Sequence changes in an antibody Fv against a MobA-like protein

The target is a MobA-like NTP transferase domain-containing protein from unclassified Euryarchaeota, possibly a single domain of it. The site spans helices, strands and loops, and includes hydrophobic side chains, acidic residues and exposed backbone.

Target sequence: MSCTCVILAGGTSFRMKEDKALLFDNVNQLNQRLTDLGFTTVIACGNKNRVDLFDGNCIPDPSDADSLSDVIRFFVNSTEGEIQFFPCDMYLLSAESIQSILNQLPGIPVDHNGREQYTLARTHSGWIPSKQTTLRELFATFPRNDMGEHGIELMNFNHPDQLEVLSKLNR

Starting Fv: VH: EVQLVESGGGLVQPGGSLRLSCAASGFTDDNYYIHWVRQAPGKGLEWVASIYASQDLTYYADSVKGRFTISADTSKNTAYLQMNSLRAEDTAVYYCARATVLDNRAMRYWGQGTLVTVSS VL: DIQMTQSPSSLSASVGDRVTITCRASQSILNLLAWYQQKPGKAPKLLIYSAFRLQSGVPSRFSGSRSGTDFTLTISSLQPEDFATYYCQQTNRKHQTFGQGTKVEIK

Binder residues are marked HC (heavy chain) or LC (light chain), and unmarked residues belong to the target. Numbering is sequential along each chain, following no antibody scheme. All structures and binding outcomes here are computed predictions, and none is measured.

The first variant adds HC Y33R, HC R105K and LC L30F to the start, which serves as the working design. As a result, much predicted affinity is lost. Beforehand, HC Y33 rests on I59, LC L30 lies against Q32 and T35, and HC R105 grazes G56 to C58. The variant cannot be placed reliably, so its new contacts are unknown.

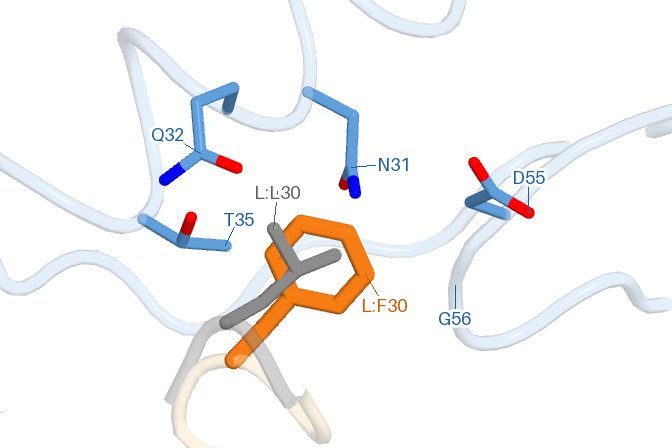
LC L30F near target Q32 and T35, with the old side chain gray, the new one orange and target residues blue. These views use one predicted model apiece and draw its polar contacts as dashes; the description keeps to bonds found in a majority of the models.

The variant with HC N104Q, HC R105N and LC L30E is probably a far weaker binder than the working design. HC N104 in CDR-H3 originally hydrogen bonds to N57, and LC L30 in CDR-L1 covers part of a helix. Burying a charge there could be costly, but no dependable structure supports that inference.

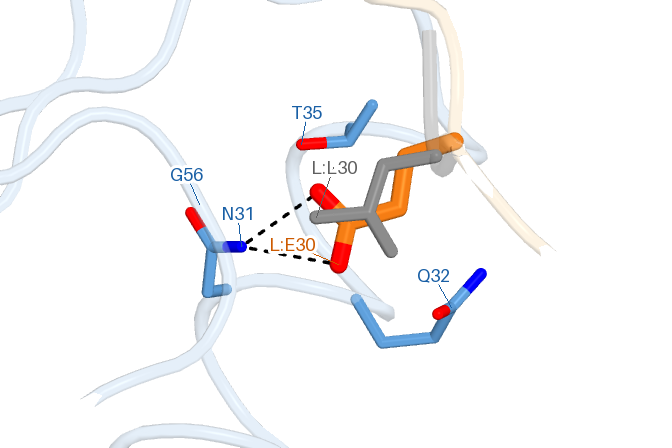
LC L30E beside target N31, Q32 and T35.

Following HC Y52S, HC L102N and LC Y49L, the Fv is expected to bind much less tightly. HC Y52 normally meets P60, HC L102 nestles among V42, F75, S78 and T79, and framework LC Y49 brushes T40. No clear binding mode emerges, plausibly because two nonpolar contacts pass to polar side chains.

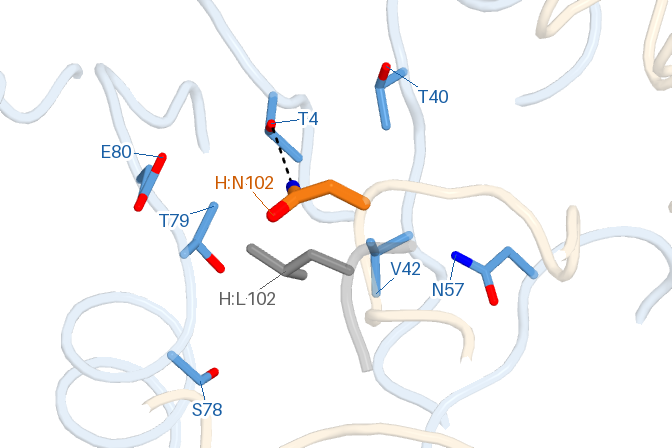
HC L102N among target V42, S78 and T79.

With HC L57S, HC Y59F and LC R53L, computed affinity falls steeply. The changes remove a CDR-H2 leucine lying against K48 and V51 and a CDR-L2 arginine that hydrogen bonds to T40, while HC Y59 only skims V51. Where the replacements sit is uncertain.

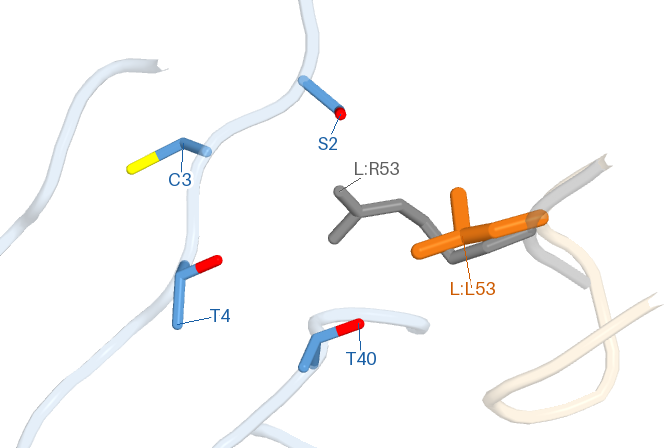
LC R53L near target S2 and T40, with the variant laid onto the earlier pose.

The HC V101N, LC Y49G and LC K94I variant is probably much the weaker binder. HC N101 keeps the backbone bond to N57 and contact with I59 but leaves F74. LC I94 trades a salt bridge with D52 for packing and a backbone bond, and LC G49 makes no lasting contact. HC L102 also leaves F75, so reduced aromatic contact may help outweigh hydrogen bonds gained elsewhere.

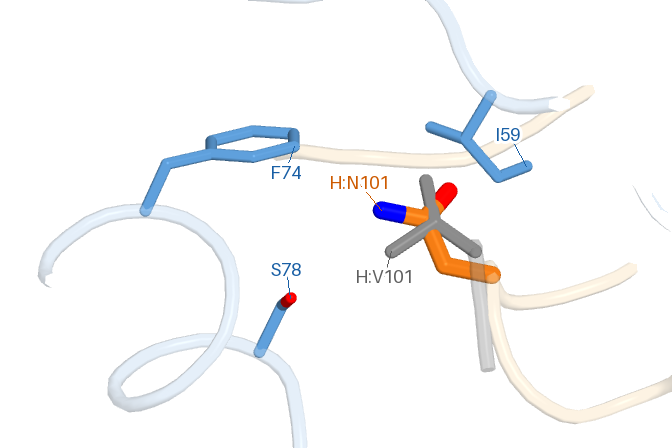
HC V101N with target I59, F74 and S78.

After HC Y52N, LC N31M and LC R53P, binding is predicted to be far looser. The original residues contact P60, T35 and the F39 backbone, and T40, respectively. Methionine and proline side chains cannot donate the light chain's former hydrogen bonds, a possible cause, though the complex is too uncertain to inspect.

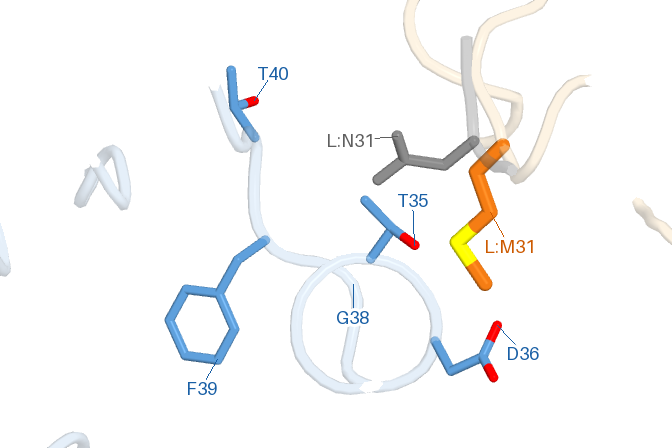
LC N31M beside target T35, F39 and T40.

As a result of HC V101S, HC N104Q and LC S50N, predicted affinity is essentially neither gained nor lost. HC S101 gives up N57, I59 and F74, HC Q104 scarcely reaches N57, and LC N50 still hydrogen bonds to T40. Neighbours may compensate, as HC L102 picks up F74 and HC D103 bonds to T4. The start remains the working design.

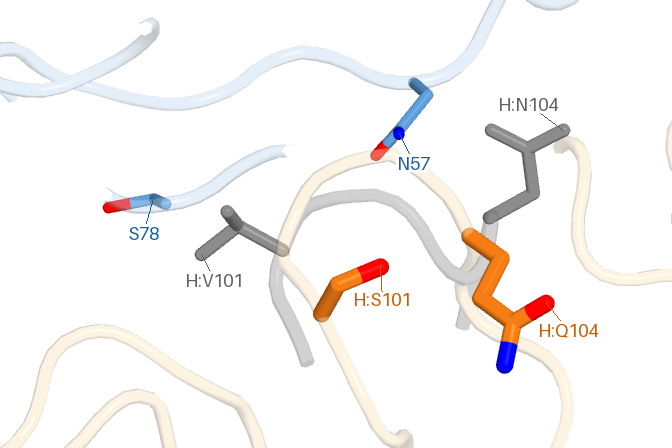
HC V101S and HC N104Q near target N57 and S78, with the old binder laid onto the new pose.

Pairing HC Y59F with LC L30H probably gives a far weaker binder than the working design. No trustworthy arrangement is found. Since HC Y59 hardly meets V51, losing leucine against Q32 and T35 is a reasonable suspect, but neither change is tested alone.

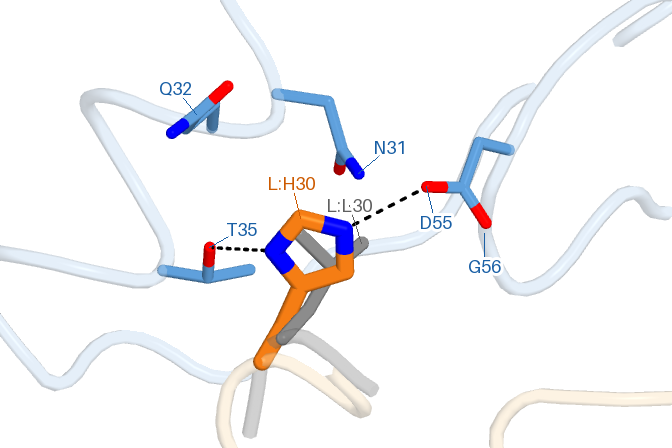
LC L30H next to target Q32 and T35.

Following HC L102M and LC N92F, the Fv is predicted to bind more tightly. The longer, flexible HC M102 keeps all of leucine's partners and also reaches T4. In CDR-L3, LC F92 lies against D55 and G56, and bonds through its own backbone to the G56 backbone, formerly asparagine's partner. Extra buried surface at either position could explain the gain. This becomes the working design.

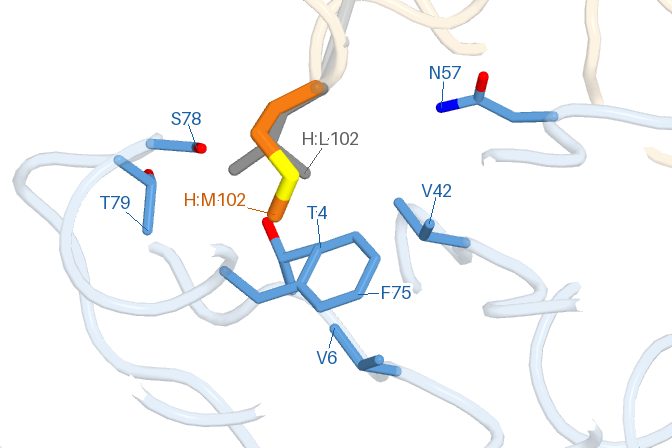
HC L102M among target T4, V42, F75, S78 and T79.

With LC F52I and LC F92K, modelled affinity stays about level. LC I52 covers G38 as phenylalanine does, and LC K92 exchanges the ring's packing and backbone bond for a salt bridge with D55. The trade appears even, and neither change is kept.

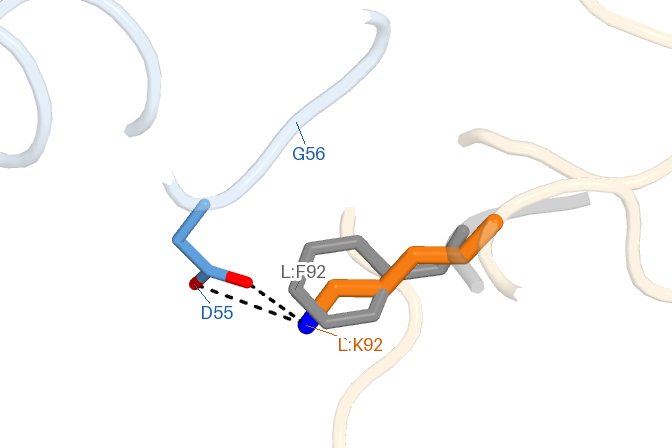
LC F92K beside target D55 and G56.

The HC N104L and LC K94L variant is probably much weaker than the working design. HC L104 touches T40 and N57 but loses the hydrogen bond to N57. LC K94, by now bonded to the V51 and F54 backbone, gives way to a leucine that only grazes V51. Nonpolar bulk seems a poor substitute for these bonds.

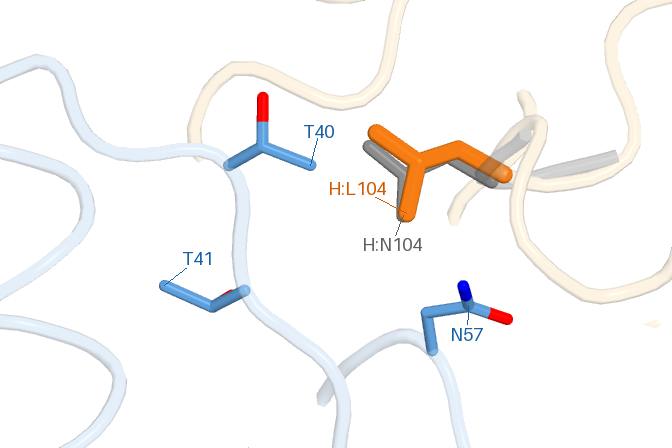
HC N104L with target T40 and N57.

After HC N104K and LC F92L, the Fv is expected to bind far less tightly. HC K104 touches N57 without the former hydrogen bond, and LC L92 retains only packing against G56. The heavy chain also loses contacts with I59, F74 and T4, suggesting a wider disturbance.

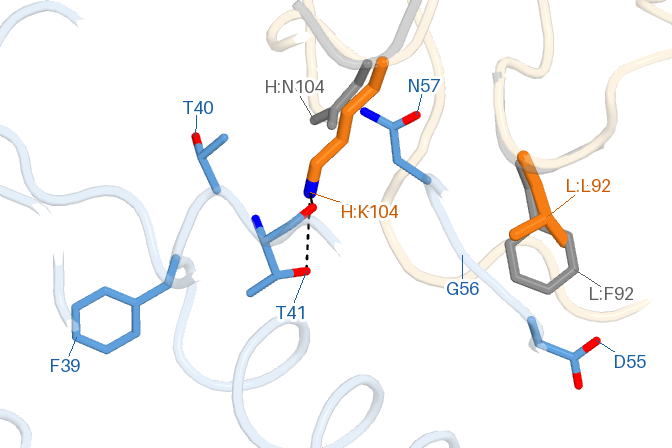
HC N104K and LC F92L around target D55, G56 and N57.

As a result of HC R105K, LC R53K and LC R93Y, predicted affinity is gained. HC K105 preserves arginine's current bond to the G56 backbone. LC K53 still bonds to T40 and swaps S2 for the G38 backbone, while LC Y93 stays against D55 without the salt bridge. These contacts do not clearly explain the gain. All three changes join the working design.

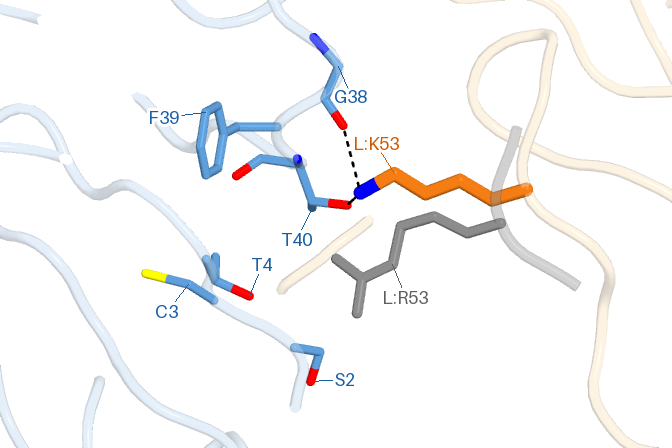
LC R53K near target S2, G38 and T40.

The variant carrying HC Y33W, HC M102L and LC K94Y is probably the weaker binder by a wide margin. Its placement is unresolved. Larger rings may crowd I59 or disrupt lysine's bonds to V51 and F54, and the restored leucine fell short of T4 in the starting design.

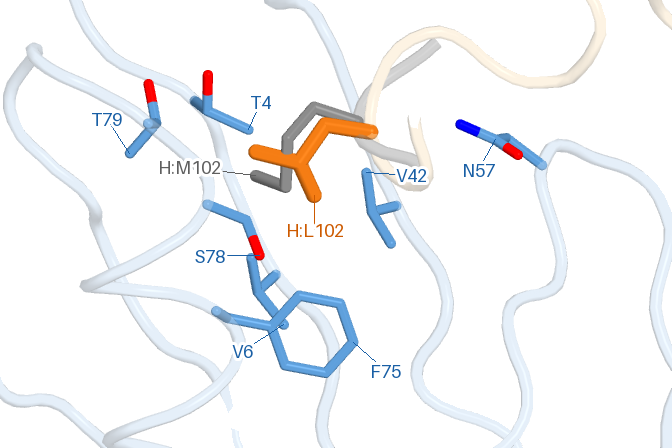
HC M102L among target T4, V42 and F75.

Following HC N104Y, LC L30N and LC K94Y, much looser binding is predicted. In the working design, HC N104 bonds to N57 and the C58 backbone, LC L30 covers Q32 and T35, and LC K94 holds V51 and F54. Tyrosines may fit these polar sites badly, though no reliable complex shows it.

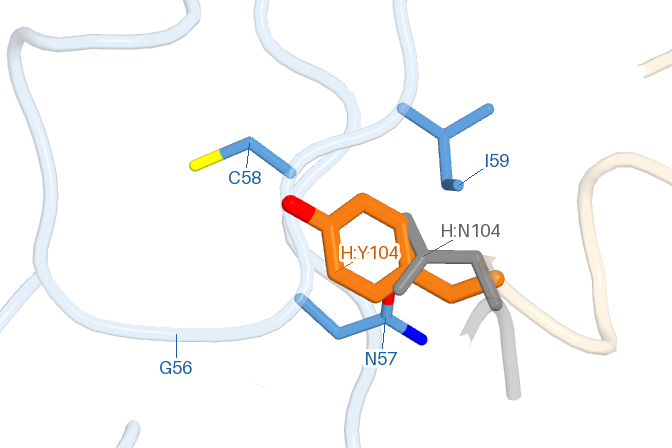
HC N104Y beside target N57, C58 and I59.

With HC Y33F, HC V101I and LC L32M, computed affinity rises. HC F33 stays on I59 without the hydroxyl. HC I101, one carbon larger than valine, keeps I59 and F74, adds F75 and S78, and recovers the backbone bond to N57. LC M32 keeps G56 but leaves T35, and HC M102 shifts from F75 to I83. Fuller hydrophobic packing is a plausible cause. The working design takes all three changes.

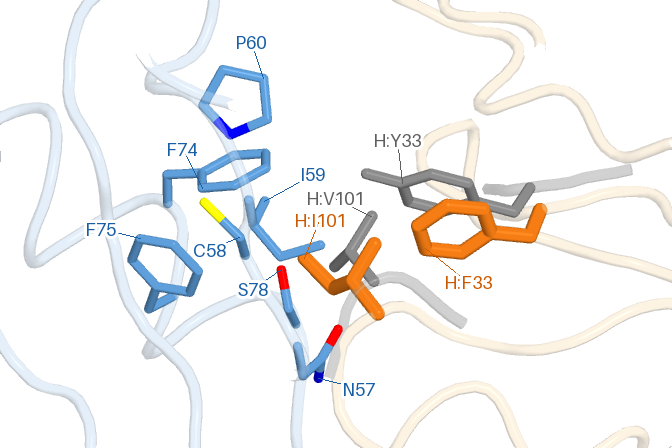
HC V101I and HC Y33F with target I59, F74, F75 and S78.

The HC D29S and HC Q55E variant is probably about as good a binder as the working design. HC position 29 has no persistent contact either way. HC E55 keeps its backbone bond to K48, leaves P60, and bonds to the backbone of S63 instead of D61. These changes are not kept.

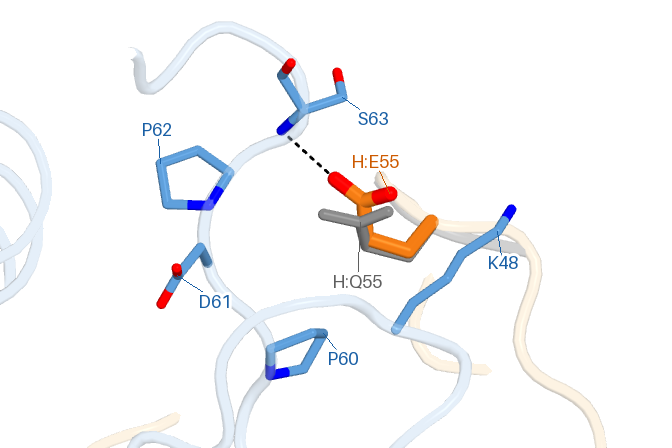
HC Q55E near target K48, D61 and S63.

The best design carries HC Y33F, V101I, L102M and R105K with LC L32M, R53K, N92F and R93Y. It is predicted to bind far better than the start, with a confidently modelled interface.

Final Fv: VH: EVQLVESGGGLVQPGGSLRLSCAASGFTDDNYFIHWVRQAPGKGLEWVASIYASQDLTYYADSVKGRFTISADTSKNTAYLQMNSLRAEDTAVYYCARATIMDNKAMRYWGQGTLVTVSS VL: DIQMTQSPSSLSASVGDRVTITCRASQSILNMLAWYQQKPGKAPKLLIYSAFKLQSGVPSRFSGSRSGTDFTLTISSLQPEDFATYYCQQTFYKHQTFGQGTKVEIK

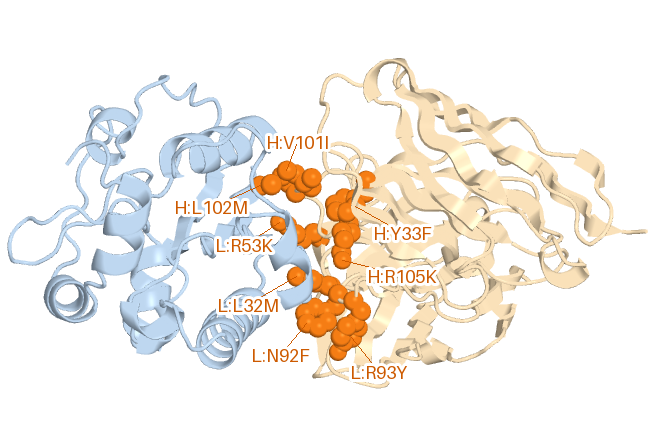
The final complex, with the target pale blue, the binder pale orange and changed side chains as orange spheres.

The predictions favor a hydrophobic CDR-H3 tip, with HC I101 against I59, F74 and F75 and HC M102 reaching T4, V42 and I83. Aromatic HC F33 and HC Y52 flank it on I59 and P60. The D55 and G56 loop accepts rings at LC 92 and 93, with no salt bridge required. Around this packing, the favored design keeps hydrogen bond donors: LC N31 for F39, LC S50 for T40, LC K94 for V51 and F54, and HC K105 for G56. Framework LC R66 pairs with D36.

The predictions disfavor variants that replace LC L30 or LC K94, put small polar residues at HC 52, 57 or 102, or put leucine, lysine or tyrosine at HC 104. Because every change is made alongside others, these preferences describe combinations more firmly than single residues.